# Changing an antibody Fv against a Bacteroidota DUF4625 protein

The starting design is an antibody Fv that sits across the tyrosine-rich strands of a DUF4625 domain-containing protein from Bacteroidota. All structures and binding effects here are computed, and none has been measured.

Target: MKYFIPLLLAVFLITACNDDDDYDEHDYHLEYIATASVDLPDEFIYGNYYKIKGTIELPNTCYFYYNQYDYFYEGTTRLIYPIAHVDDGVSCDDEVSIAEFVIPVHALQQETYIFKFYTGEDESGEDTFLTLEVPVVIN

Starting design: VH: EVQLVQSGAEVKKPGASVKVSCKASGYTFTDYDMHWVRQAPGQGLEWIGGIDPENGKTVYRRKFQGRVTMTADTSTSTVYMELSSLRSEDTAVYYCAREGFFGGLDVWGQGTLVTVSS VL: DVQVTQSPSSLSASVGDRVTITCRSSQSDPKVKNSNKLSWYLHKPGKAPQLLIYEASNRASGVPDRFSGSGSGTDFTLTISSLQPEDFATYYCMQESVYPYTFGQGTKVEIK

Structure prediction before any mutation:
Amino acid sequence: MKYFIPLLLAVFLITACNDDDDYDEHDYHLEYIATASVDLPDEFIYGNYYKIKGTIELPNTCYFYYNQYDYFYEGTTRLIYPIAHVDDGVSCDDEVSIAEFVIPVHALQQETYIFKFYTGEDESGEDTFLTLEVPVVIN
Amino acid sequence: EVQLVQSGAEVKKPGASVKVSCKASGYTFTDYDMHWVRQAPGQGLEWIGGIDPENGKTVYRRKFQGRVTMTADTSTSTVYMELSSLRSEDTAVYYCAREGFFGGLDVWGQGTLVTVSS
Amino acid sequence: DVQVTQSPSSLSASVGDRVTITCRSSQSDPKVKNSNKLSWYLHKPGKAPQLLIYEASNRASGVPDRFSGSGSGTDFTLTISSLQPEDFATYYCMQESVYPYTFGQGTKVEIK
Repeated sequence: MKYFIPLLLAVFLITACNDDDDYDEHDYHLEYIATASVDLPDEFIYGNYYKIKGTIELPNTCYFYYNQYDYFYEGTTRLIYPIAHVDDGVSCDDEVSIAEFVIPVHALQQETYIFKFYTGEDESGEDTFLTLEVPVVIN
Repeated sequence: EVQLVQSGAEVKKPGASVKVSCKASGYTFTDYDMHWVRQAPGQGLEWIGGIDPENGKTVYRRKFQGRVTMTADTSTSTVYMELSSLRSEDTAVYYCAREGFFGGLDVWGQGTLVTVSS
Repeated sequence: DVQVTQSPSSLSASVGDRVTITCRSSQSDPKVKNSNKLSWYLHKPGKAPQLLIYEASNRASGVPDRFSGSGSGTDFTLTISSLQPEDFATYYCMQESVYPYTFGQGTKVEIK
């Protein structure tokens, strides 16, 4: 697991003027990252707990994934946007890597679940999605 | 009943290390992340870091990076937090807390007072 | 890091009053919208913190219905509809949309 690679650099091994408050660290920003793949069960059993797994592509070595995502509700639809940390002000190598995301679900909805996983933007700048359904079996 | 039971209070000198344990019971230990939060006297709550006990992966607040190590022992359902190079400002009550399935720190240990004084 | 600013820092109120506490989270990039991953805690001296609200608006198990949470994105509110003597405590919000998790500064509620 990659943890705080920027923080290792930001250990400020030579930090003469800063204390722990000043370990602020590499500048970074957050970015939505397109879903590459998703593995969903064929069905949910009502009341059960599930961990939904999928993958994202990190386009260069400045991208880091810490299993963070935005999760929005629209009726029976769940919109999911994986989030990467992106280092600023450093040199990035064009090395693509794959990270796994995990999303918990407690199946307390009797209607079929509709998941929309962010896949980027179309030519007009509108979000695009991988839309998948999981029916619910009661007992 | 879900419970987190922490080790007892510690008194340490500056420059030493402390290792606090947090034993979980009443749930599947590897299904939930564990976090450490502290409160120094007169201060608010401060998140230190967390660990996924299934795979041992950790994340730390930057100010503790290099001084904190969190580990999990699945055979005893116990999480440990070790804080090294102690300073007087590390005097605090340290809590372990389980992250609920949908978030929120839903179960807390009783707290462990760590006092750093010469 | 996402900053979380809690307001007010303290307040005094009488039993039966309606109390409102707010949290505002910062964002590090305007393209990423924080979800509703914000939780509220009650903390009394000598006791462990207690989860009140998770995911902005869901009451934790055993929490009285006088506690309610609302909000999404960057603005969140905890409301105590009728303050009780046992509600004397310090209240914290915590964002958990991204690491590192960050707490608000706390709101001390004093009951007259």

HC and LC mark the binder's heavy and light chains, and each chain is numbered sequentially, without an antibody numbering scheme.

Much of the starting interface comes from the light chain. LC Val32 lies against target Leu30, Glu31, Tyr32 and Ile83, while LC Val98 and Tyr99 together cover target Leu30, Tyr66, Gln68 and Ile83. In CDR-H3, HC Phe101 and Phe102 meet a second patch, made of target Tyr49, Pro104, Val105 and His106.

## 1. HC Thr30, CDR-H1

Tyrosine in place of HC Thr30 is predicted to be neutral. Neither residue keeps a steady contact with the target, so the added ring apparently finds no partner. The pose shifts, LC Ser35 loses its backbone hydrogen bond to target Asp70, and the change is not kept.

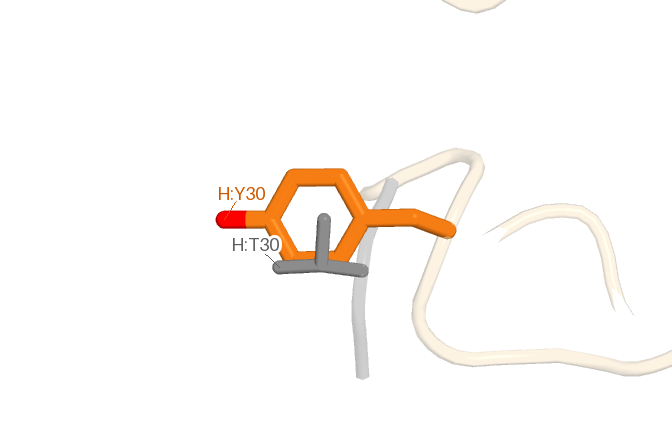
Tyrosine (orange) in place of HC Thr30 (gray), with no target residue, blue in these close-ups, near enough to draw. Dashes in these pictures mark polar contacts in a single prediction; the text follows the consensus of the predictions, so the two can differ.

## 2. LC Lys37, CDR-L1

With glutamate in place of LC Lys37, predicted affinity is lower. The lysine rests against target Tyr69 and hydrogen-bonds to it, whereas the variant cannot be placed reliably. Putting a negative charge in a loop that already meets target Asp70 may be the problem. Lysine stays.

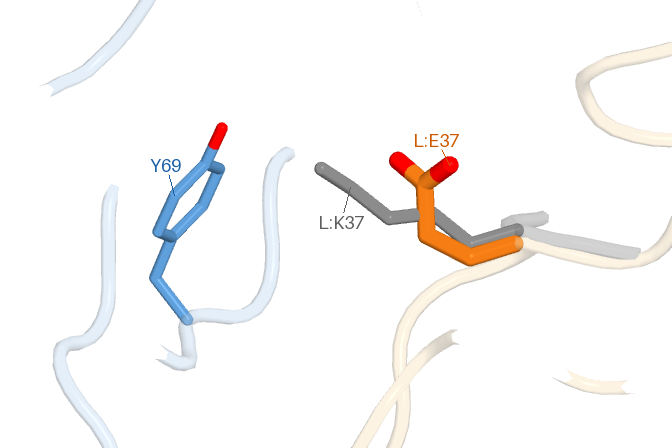
Glutamate in place of LC Lys37, overlaid on the earlier pose, with target Tyr69.

## 3. HC Val59, CDR-H2

Isoleucine in place of HC Val59 leaves predicted affinity about the same. The valine has no consistent partner, while the slightly longer isoleucine reaches target Tyr66. However, the binder shifts and LC Val98 comes off target Ile83. The gain and loss may cancel, and valine is retained.

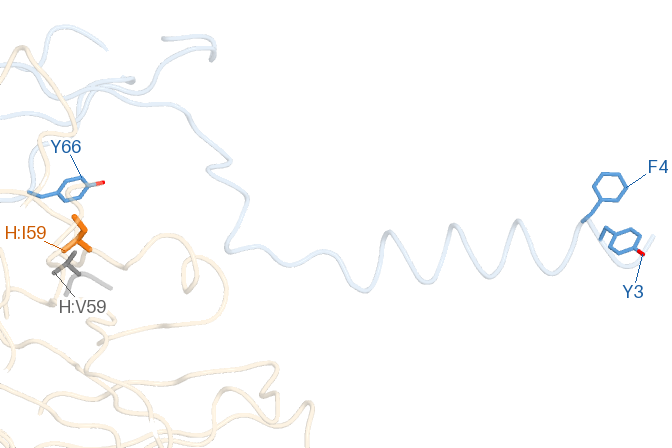
Isoleucine in place of HC Val59, with target Tyr3, Phe4 and Tyr66.

## 4. LC Lys33, CDR-L1

For arginine in place of LC Lys33, the predicted effect is neutral. The backbone hydrogen bond to target Tyr32 survives, and arginine adds packing against target Phe72 and a hydrogen bond to Tyr81. Meanwhile, LC Val98 loses its packing with target Gln68. The starting design remains the best design so far.

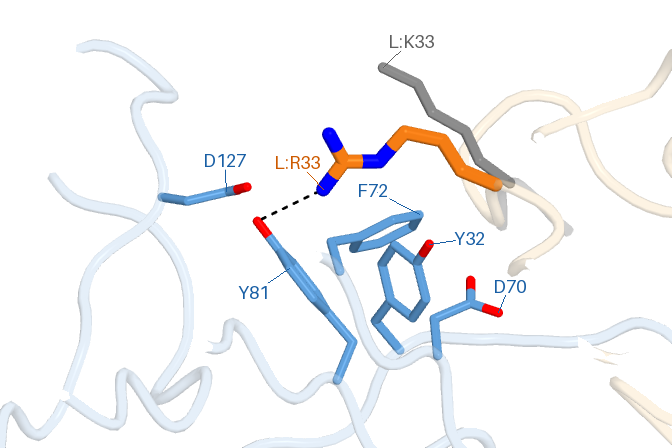
Arginine in place of LC Lys33, with target Tyr32, Phe72 and Tyr81 among the residues drawn.

## 5. HC Lys57, CDR-H2

Tryptophan in place of HC Lys57 gives a far poorer predicted binder and is dropped. The lysine has no steady target contact and the variant has no dependable pose, so contacts do not explain the result. The bulky ring or the missing positive charge could be responsible.

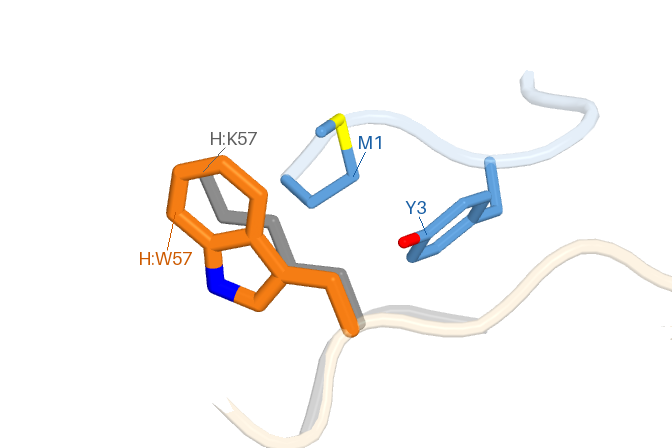
Tryptophan in place of HC Lys57, overlaid on the earlier pose, with target Met1 and Tyr3.

## 6. LC Val98, CDR-L3

With threonine in place of LC Val98, predicted affinity decreases. Valine sits against target Leu30, Gln68 and Ile83, while the variant's placement is uncertain. Threonine has nearly the same shape but exchanges a methyl for a hydroxyl, which suggests that this largely hydrophobic spot tolerates a polar group poorly. The change is discarded.

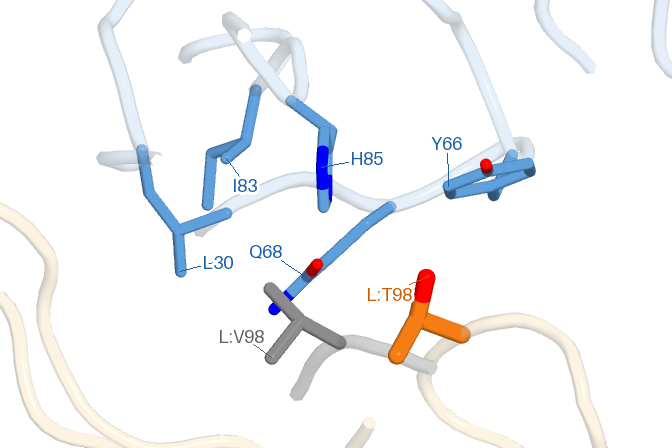
Threonine in place of LC Val98, with target Leu30, Tyr66, Gln68, Ile83 and His85.

## 7. HC Phe101, CDR-H3

Tryptophan in place of HC Phe101 is predicted to be beneficial, and the variant becomes the best design so far. Both rings touch target Tyr49 and Pro104, but tryptophan trades target Val105 for Lys51. Its broader, electron-rich face plausibly suits a site with both a proline and a lysine.

Elsewhere, HC Arg62 gains a salt bridge to target Asp27, LC Lys37 lets go of target Tyr69, and LC Val98 loses its backbone hydrogen bond to target Gln68. The benefit may therefore not be purely local.

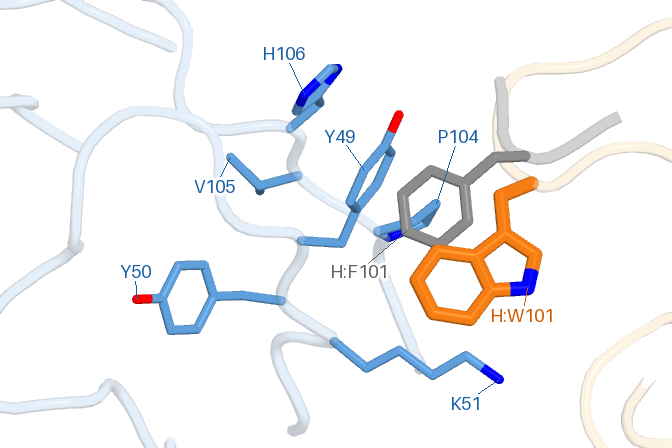
Tryptophan in place of HC Phe101, with target Tyr49 to Lys51 and Pro104 to His106.

## 8. LC Lys31, CDR-L1

Arginine in place of LC Lys31 makes no clear difference to predicted affinity. Lysine only grazes target Tyr32, whereas arginine lies against target His29. HC Arg62 swaps its salt bridge for packing with target Asp24, and HC Val59 loses contact with target Tyr66. This looks like an even exchange, and it is not carried forward.

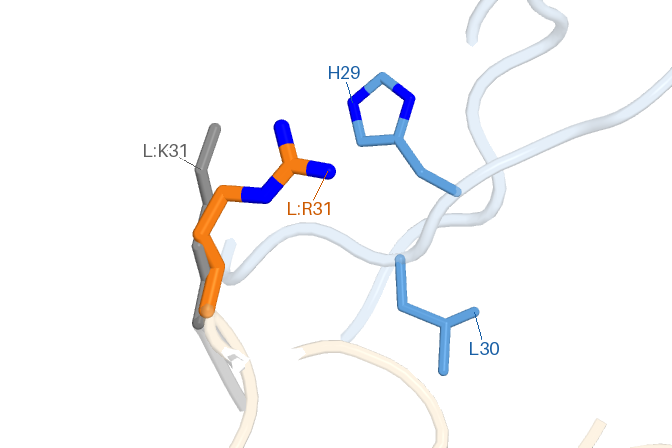
Arginine in place of LC Lys31, with target His29 and Leu30.

## 9. LC Val98, CDR-L3

With isoleucine in place of LC Val98, predicted affinity increases. In the best design so far, valine packs only against target Leu30, while isoleucine spans both Leu30 and Ile83. The pose shifts and the salt bridge from HC Arg62 to target Asp27 is lost.

Taken with the threonine result, this suggests that the site rewards nonpolar surface and has room for another carbon. Isoleucine is kept alongside HC Trp101.

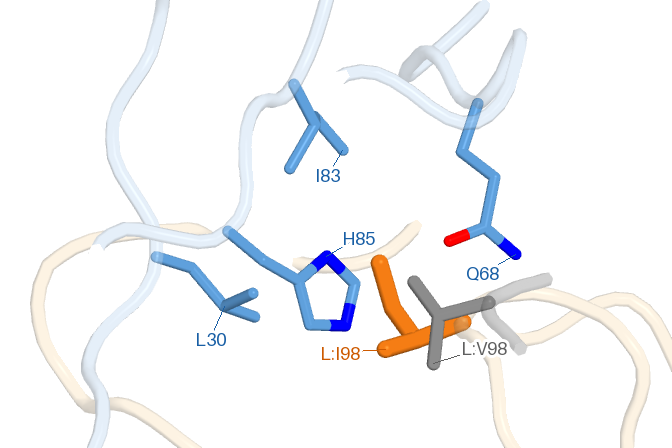
Isoleucine in place of LC Val98, with target Leu30, Gln68, Ile83 and His85.

## 10. HC Asp31, CDR-H1

Proline in place of HC Asp31 has a strongly negative predicted effect. At this stage the aspartate's backbone hydrogen-bonds to target Lys51, but with proline no reliable pose emerges. Proline's ring restricts the backbone, so it may distort the loop that presents this bond. Aspartate stays.

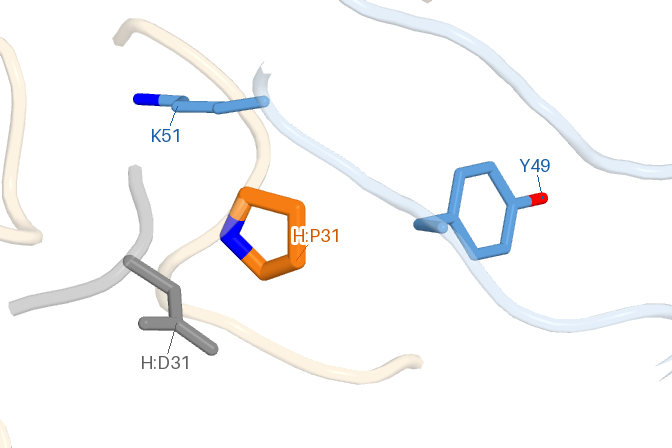
Proline in place of HC Asp31, with target Tyr49 and Lys51.

## 11. LC Lys31, CDR-L1

Arginine in place of LC Lys31, now with LC Ile98 present, is again predicted to be neutral. A glancing touch on target Tyr32 once more gives way to packing against His29. Target Gln68 gains contact with LC Ile98 but loses a hydrogen bond from the backbone of LC Ser97. Lysine is retained.

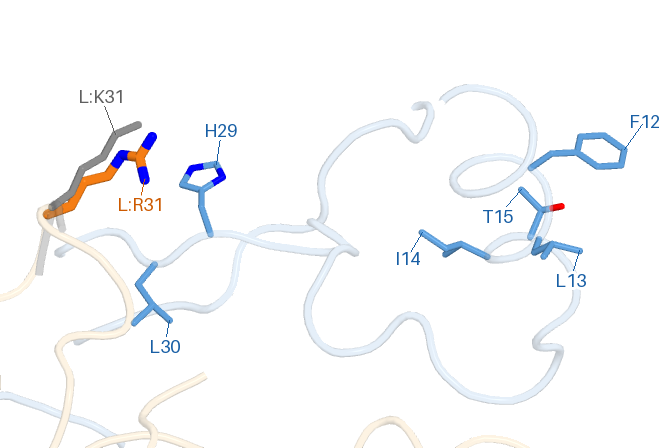
Arginine in place of LC Lys31, with target Phe12 to Thr15, His29 and Leu30.

## 12. LC Lys33, CDR-L1

When arginine in place of LC Lys33 is tried on the best design so far, predicted affinity is essentially unchanged. It again keeps the backbone bond to target Tyr32 and reaches Phe72 and Tyr81, this time with no loss elsewhere. The added contacts may only repay the cost of ordering and desolvating a flexible, charged side chain. The change is left out.

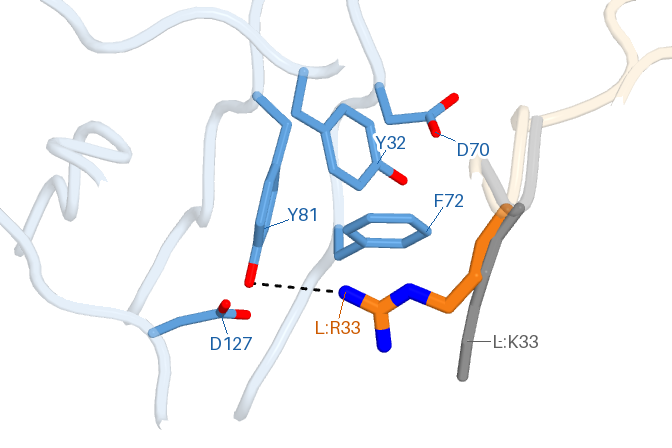
Arginine in place of LC Lys33, with target Tyr32, Asp70, Phe72, Tyr81 and Asp127.

## 13. LC Asn34, CDR-L1

Leucine in place of LC Asn34 yields a better predicted binder and is carried forward. Asparagine hardly reaches target Asp70, whereas leucine's backbone hydrogen-bonds to it. As the pose shifts, LC Ser35 settles against target Asp70 and Phe72, and LC Ile98 against target Gln68, although LC Ser97 loses its backbone bond to that glutamine.

Since the new bond comes from the main chain, leucine probably helps indirectly, by changing how the loop sits.

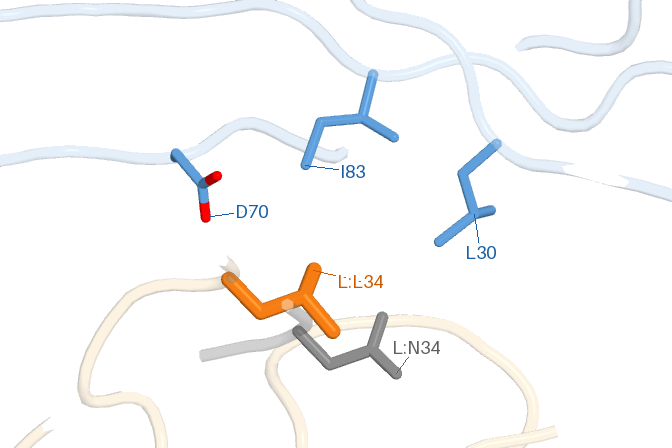
Leucine in place of LC Asn34, with target Leu30, Asp70 and Ile83.

## 14. LC Tyr99, CDR-L3

Isoleucine in place of LC Tyr99 is predicted to be deleterious. Both residues pack against target Tyr66 and Gln68 and use their backbone to hydrogen-bond to Gln68 and His85. The differences appear in CDR-L1: the binder moves, LC Leu34 loses its bond to target Asp70, and LC Ser35 leaves target Phe72. The flat ring may help set the light chain's angle, and tyrosine stays.

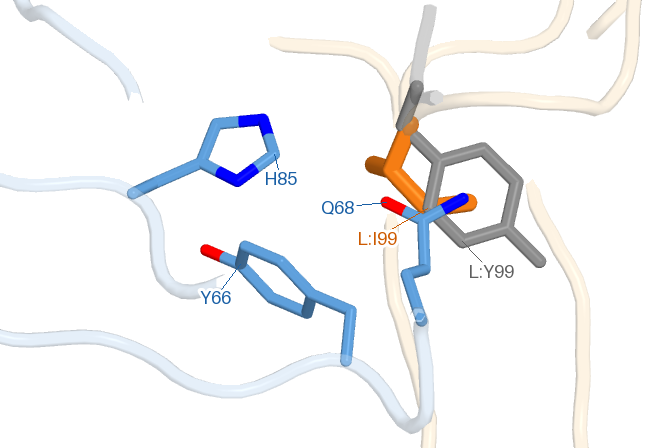
Isoleucine in place of LC Tyr99, with target Tyr66, Gln68 and His85.

## 15. LC Ser97, CDR-L3

With tyrosine in place of LC Ser97, predicted affinity is much lower. Serine just brushes target Gln68, while tyrosine packs against target Asp70 and Ile83 and hydrogen-bonds to the aspartate. But the pose shifts, LC Leu34 and Ser35 both lose their backbone bonds to target Asp70, and LC Ser35 loses its packing there too. The large ring seems to displace CDR-L1, and the change is rejected.

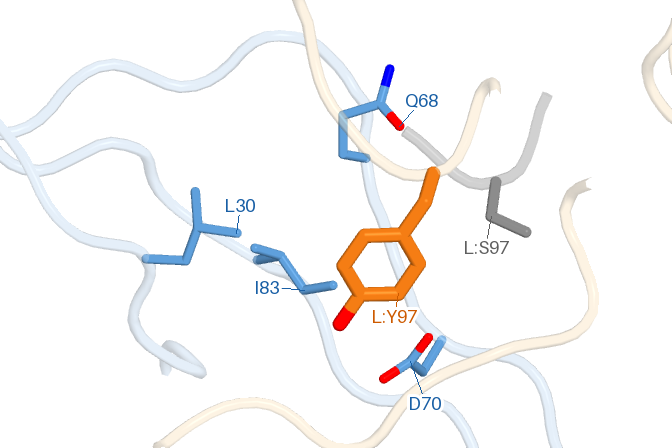
Tyrosine in place of LC Ser97, with target Leu30, Gln68, Asp70 and Ile83.

## The final design and what the target wants

The best design overall has tryptophan in place of HC Phe101, isoleucine in place of LC Val98 and leucine in place of LC Asn34. Its predicted affinity is far higher than the starting design's, and its interface is modelled with confidence.

Final design: VH: EVQLVQSGAEVKKPGASVKVSCKASGYTFTDYDMHWVRQAPGQGLEWIGGIDPENGKTVYRRKFQGRVTMTADTSTSTVYMELSSLRSEDTAVYYCAREGWFGGLDVWGQGTLVTVSS VL: DVQVTQSPSSLSASVGDRVTITCRSSQSDPKVKLSNKLSWYLHKPGKAPQLLIYEASNRASGVPDRFSGSGSGTDFTLTISSLQPEDFATYYCMQESIYPYTFGQGTKVEIK

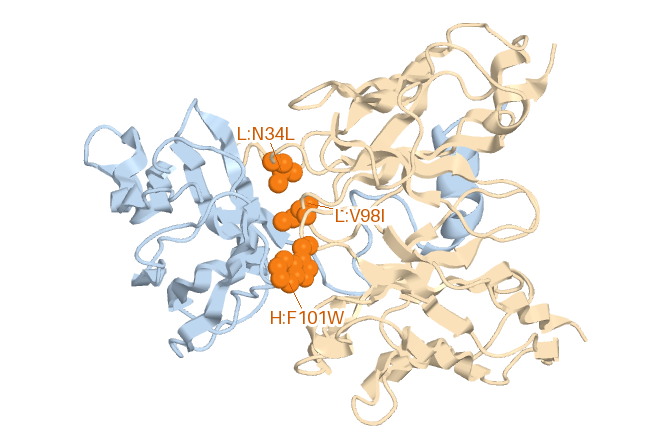
The final complex, with the target pale blue, the binder pale orange and the changed side chains as orange spheres.

The predictions favor nonpolar side chains over target Leu30 and Ile83, supplied by LC Val32 and Ile98. They favor tyrosine at LC 99 against target Tyr66 and Gln68, and tryptophan at HC 101 against target Lys51 and Pro104, with HC Phe102 covering the adjoining surface.

Much of the hydrogen bonding uses the binder's backbone: LC Lys33 to target Tyr32, LC Leu34 and Ser35 to target Asp70, and LC Tyr99 to target Gln68 and His85. Leucine at LC 34 and a small residue at LC 97 appear to support that arrangement. The predictions also favor keeping LC Lys37 and HC Lys57, which end up bonded to the backbones of target Tyr69 and Tyr65, respectively.

They disfavor glutamate at LC 37, a polar group at LC 98, proline at HC 31, and large rings at HC 57 or LC 97. Extra contacts from arginine at LC 31 or 33 bring no clear predicted gain, so a new contact is best judged by what happens to the rest of the interface.